Client: The target is a MoaD/ThiS family protein from Flavobacterium: MIIKCSVKYYGIISDIVQMDTDVAEFNSFVPTLNDVKLVLEKAYPDIKEVDYLFAVNHKLVSDLTLELKQNDEIALLPAFSGG

The starting binder is a nanobody, numbered sequentially along its chain: AVQLQASGGGFVQPGGSLRLSCAASGFTVSDYAMGWFRQAPGKEREFVSAISGSGGSTYYADSVKGRFTISRDNSKNTVYLQMNSLRAEDTATYYCARQEDRARFRGFNPSLYEVWGQGTQVTVSS

Consultant: Every structure and outcome here is predicted, and none is measured.

Client: How does F105Y, in the binder's CDR3 loop, compare with the starting design in affinity?

Consultant: The starting design has no reliable pose, so F105's partners are unknown. The variant's predicted affinity falls short. It has no dependable pose either, leaving the cost of the added hydroxyl unexplained.

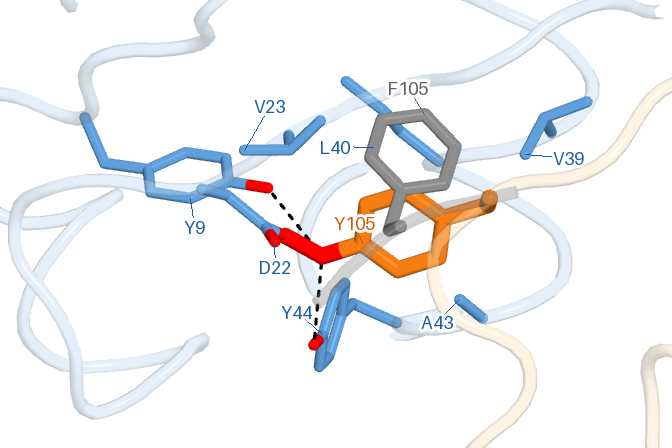
F105Y is shown with the old side chain gray, the new one orange, and target residues including D22, V39 and L40 blue. Here and below, any dashes link polar atoms that lie close in one sampled model; the text follows the consensus of the predictions, so the two can differ.

Client: Where does G53K, in CDR2, land relative to the parent, meaning the best design so far?

Consultant: G53 has no assignable contacts. The variant lands below the parent in predicted binding. Its placement is also uncertain, though losing glycine's flexibility could matter.

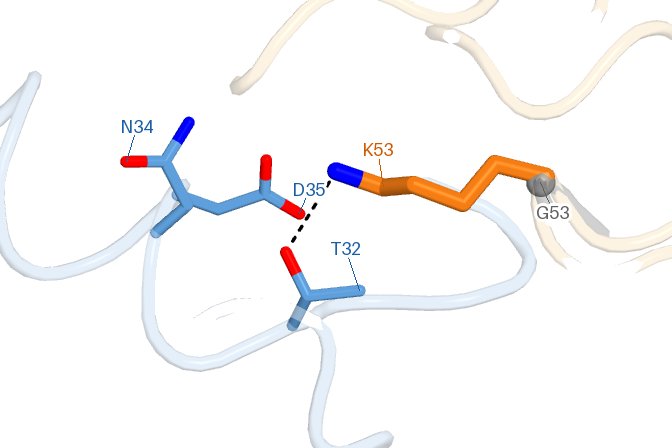
G53K is shown near target T32, N34 and D35, with the old binder overlaid on the new pose.

Client: If the parent acquires D101I in CDR3, which way does binding move?

Consultant: What D101 touches is unclear. Predicted binding moves downward. Trading a charge for a branched hydrocarbon yields no settled pose, so contacts offer no explanation.

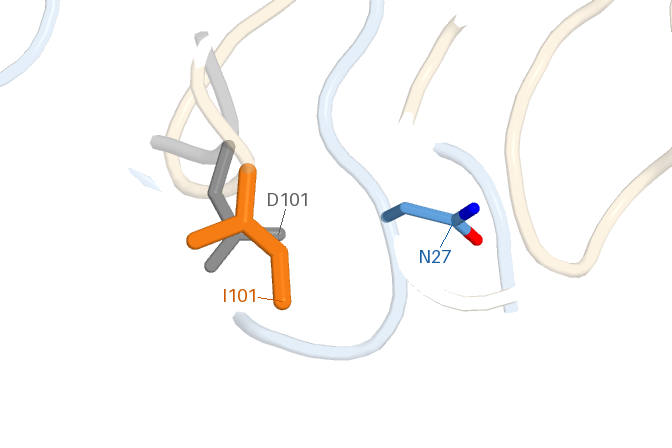
D101I is shown beside target N27.

Client: Any binding benefit from A103F in CDR3?

Consultant: A103 cannot be placed against the target in this parent. The substitution is a predicted liability. The ring may be too bulky, but the variant's pose is too doubtful to tell.

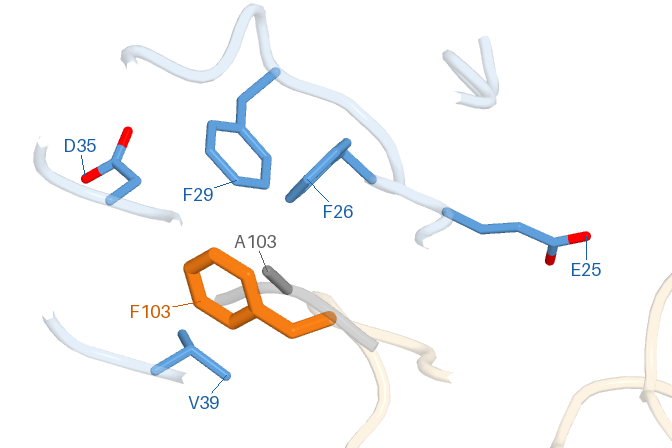
A103F is shown with target residues including F26, F29 and V39.

Client: How does N109Y, also in CDR3, compare with the parent?

Consultant: N109's partners are undetermined. The variant is expected to bind more weakly. The larger, aromatic side chain brings no clear binding mode, and the cause stays open.

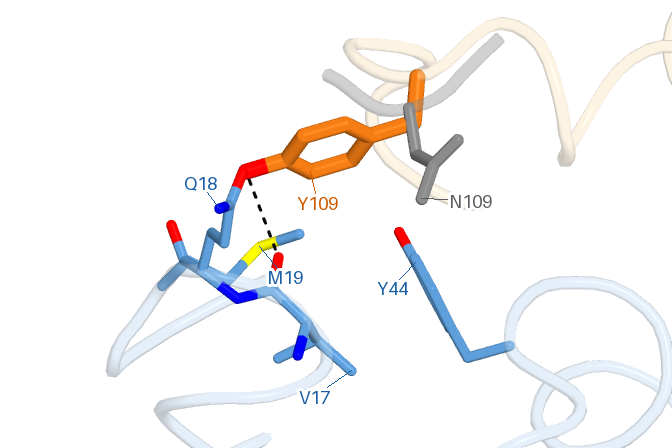
N109Y is shown with target V17, Q18, M19 and Y44.

Client: Where does F105P land?

Consultant: F105 still has no trustworthy contacts. This step lands below the parent in the predictions, with its pose unresolved. Proline removes the aromatic ring and restricts the backbone, and either could contribute.

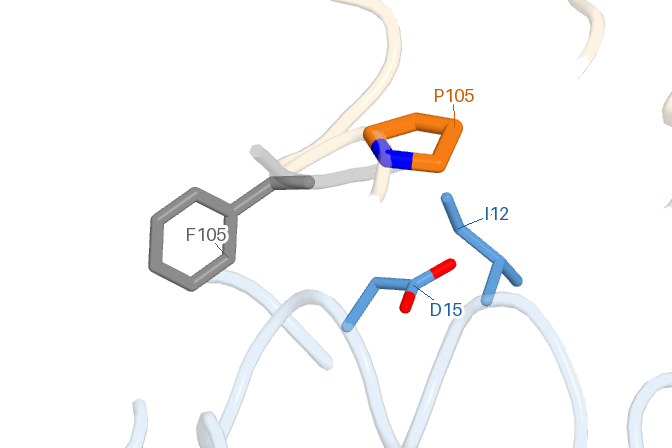
F105P is shown near target I12 and D15, with the old binder overlaid on the new pose.

Client: Which way would binding move with F105I?

Consultant: From the same unplaced phenylalanine, modelled binding moves downward, again without a reliable pose. Since tyrosine, proline and isoleucine all lose, I infer that position 105 prefers a plain aromatic ring.

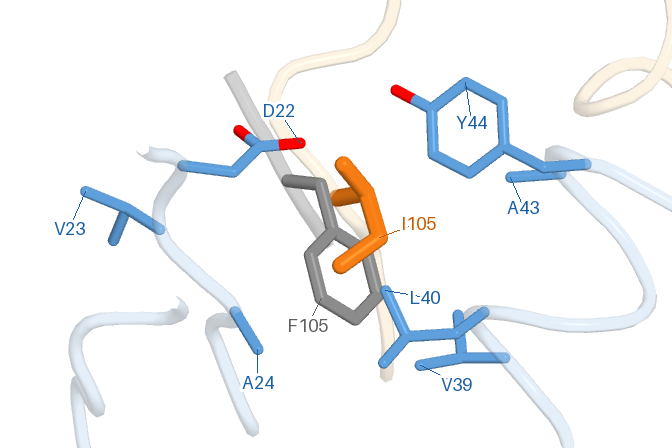
F105I is shown with target residues including A24, V39 and L40.

Client: Any benefit from R102F in CDR3?

Consultant: R102's contacts are uncertain in this parent. No benefit is predicted, and the variant does worse. Arginine's charge or reach may be useful, though there is no firm pose to support that.

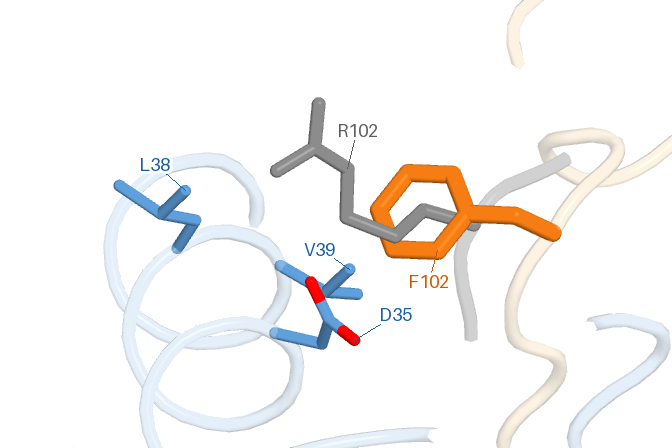
R102F is shown with target D35, L38 and V39.

Client: How does S111G, in CDR3, compare in affinity?

Consultant: S111 has no established partners. The variant is predicted to outperform the parent and takes its place. A pose now emerges, with G111 just grazing target K42 and A43 on a helix. Such light contact suggests an indirect gain: glycine may relieve crowding or let the loop turn more easily.

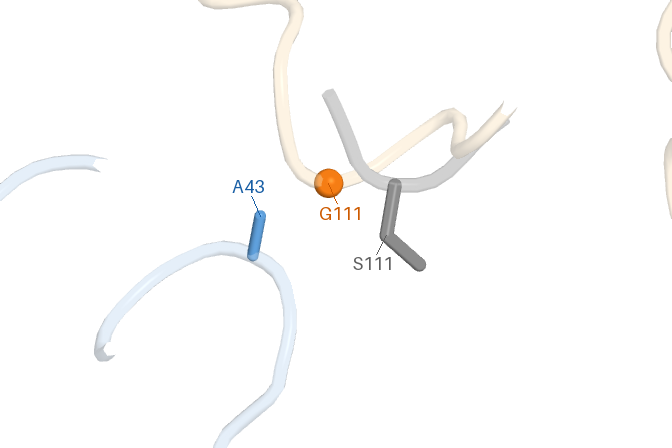
S111G is shown beside target A43.

Client: With S111G carried forward, where does S52F in CDR2 land?

Consultant: S52 only brushes target E25. The variant lands above the parent in predicted binding, so the substitution is kept. F52 rests against target V23 and E25, and the backbone of binder S54 gains a hydrogen bond to E25. The ring probably covers strand surface that serine cannot reach.

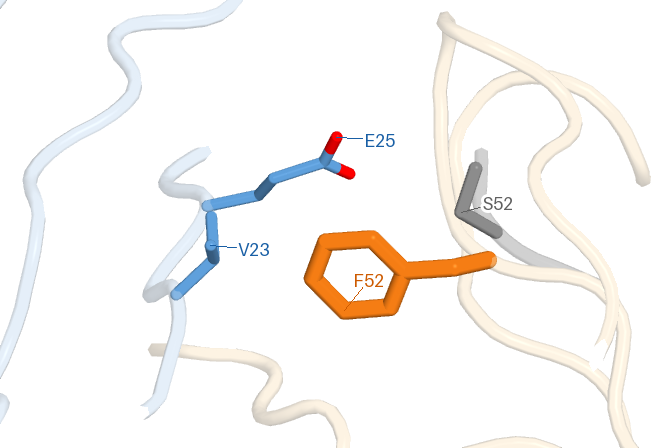
S52F is shown with target V23 and E25.

Client: If this parent acquires G55D in CDR2, which way does binding move?

Consultant: G55 makes only glancing contact with target K4. Predicted binding moves sharply upward, and this becomes the parent. D55 forms a salt bridge with K4, despite lying near the like-charged target E25. Binder S54 trades its backbone hydrogen bond to E25 for a side-chain one, while binder R102 gains a salt bridge to target D35 and packing against L38. F52 loses its packing against V23 and E25. The new charge pairs plausibly outweigh that loss.

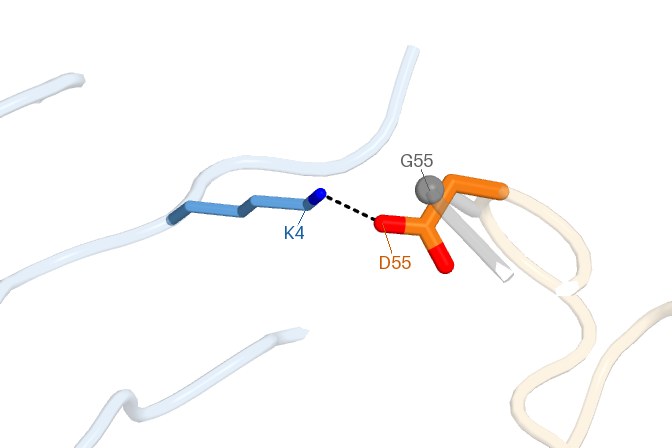
G55D is shown beside target K4.

Client: Any benefit from R104P in CDR3?

Consultant: R104 makes a backbone-to-backbone hydrogen bond with target E25 and also hydrogen-bonds to N27. The substitution is a severe predicted liability, and the binder can no longer be placed reliably. Proline lacks both a backbone NH and arginine's polar side chain, so it probably disrupts pairing with the target strand.

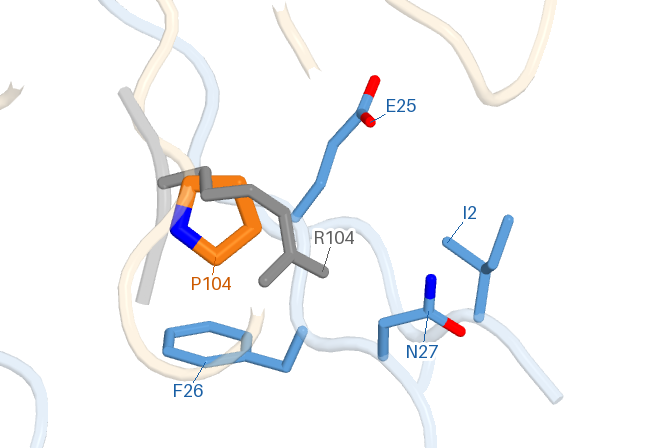
R104P is shown with target I2, E25, F26 and N27.

Client: How does D55E compare with the parent?

Consultant: D55 pairs with target K4 and sits near E25. The variant falls far short in predicted affinity. E55 holds no lasting target contact. Binder S54 also loses its bond to E25, and R102 its salt bridge to D35 and packing against L38. The charge is unchanged, so the extra methylene presumably misplaces the carboxylate.

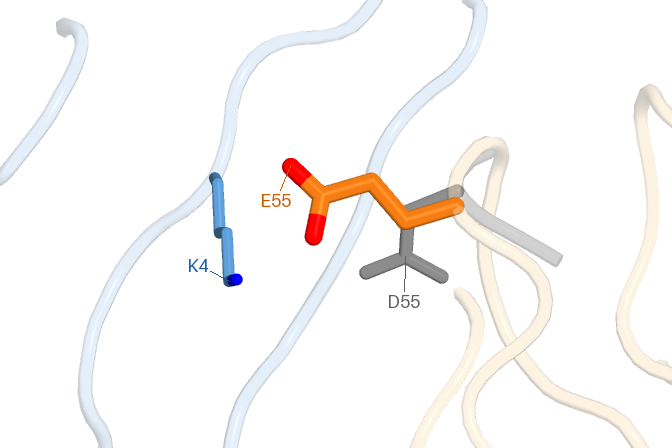
D55E is shown beside target K4.

Client: Where does Y113F, in CDR3, land?

Consultant: Y113 only skims target K42. The variant lands far below the parent in computed binding. F113 has no persistent contact, binder E100 loses its packing against target V39, and R102 its packing against D35 and L38. New backbone hydrogen bonds, from binder R106 to target V23 and binder G107 to target D22, do not compensate. The hydroxyl may help hold CDR3 in a shape that fits the helix.

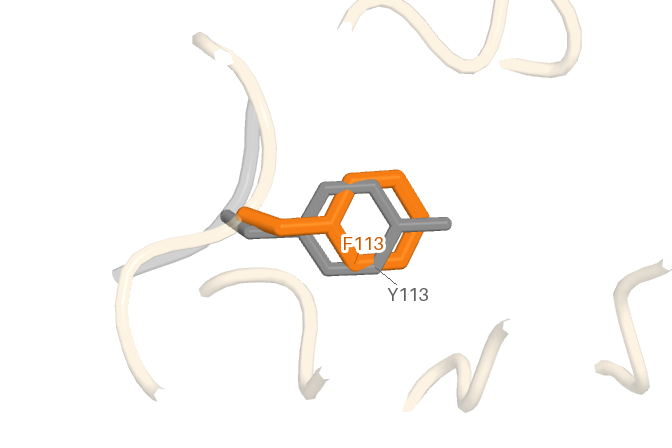
Y113F is shown with no target residue close enough to draw.

Client: Which way would binding move with R102H?

Consultant: R102 lies along target D35, L38 and V39, forming a salt bridge with D35. Predicted binding drops steeply. H102 instead meets target F29 and makes a backbone-to-backbone hydrogen bond with N27, while binder R104 loses its bond to N27. With phenylalanine also losing in an earlier parent, this site seems to favor a long, positively charged side chain over a ring.

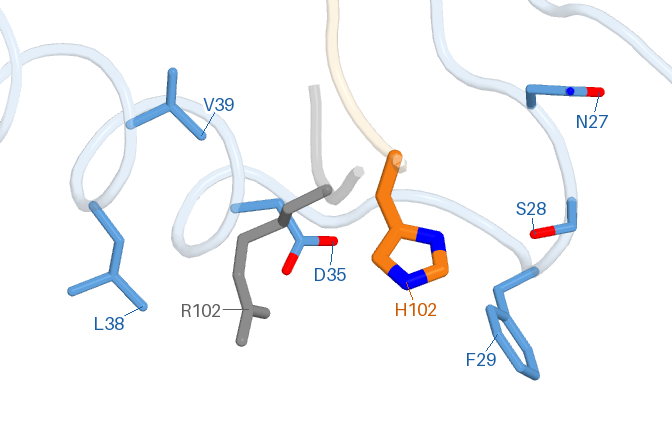
R102H is shown with target residues including N27, F29 and D35.

Client: Any benefit from L112I in CDR3?

Consultant: L112 sits against target A43. The substitution is a major predicted liability. I112 still meets A43, but binder A103 loses its packing against target V39. Binder R106 loses its salt bridge to E25, though it also escapes the like-charged K4. Branching closer to the backbone may shift the loop.

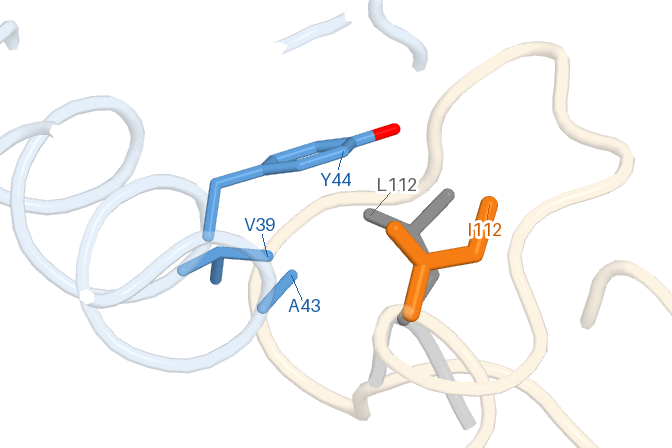
L112I is shown with target V39, A43 and Y44.

Client: Which design comes out best overall?

Consultant: S52F+G55D+S111G is predicted to bind far better than the start, with a confidently modelled interface. Its sequence is: AVQLQASGGGFVQPGGSLRLSCAASGFTVSDYAMGWFRQAPGKEREFVSAIFGSDGSTYYADSVKGRFTISRDNSKNTVYLQMNSLRAEDTATYYCARQEDRARFRGFNPGLYEVWGQGTQVTVSS

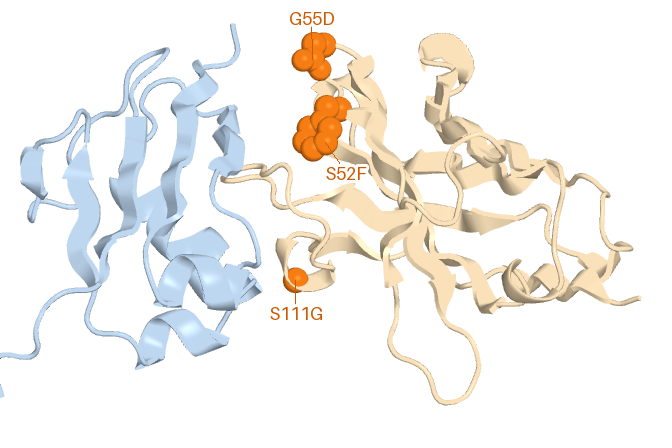
The final complex is shown with the target pale blue, the binder pale orange, and side chains differing from the start as orange spheres.

Client: What does this target want from a binder?

Consultant: The predictions favor a CDR3 that spans the target's strand and helix, with a hydrophobic center. Binder F105 contacts target D22, A24, V36, V39 and L40, while the small A103 fits against F26 and V39. Binder L112 and N109 meet target A43 and Y44, respectively.

Around that center they favor matched charges: binder D55 with target K4, E100 with K42, R102 with D35, and R106 with E25, although no step varies E100 or R106. Binder S54 and R104 add hydrogen bonds to the strand. Glycine is preferred to serine at 111. Phenylalanine at 52 helps when introduced, but its contribution alongside D55 is untested.

They disfavor proline at 104, rings at 102 or 103, and every tested replacement of F105. They also warn against assuming that similar side chains are interchangeable: D55E, L112I and Y113F alter only length, branching or a hydroxyl, yet each carries a large predicted cost.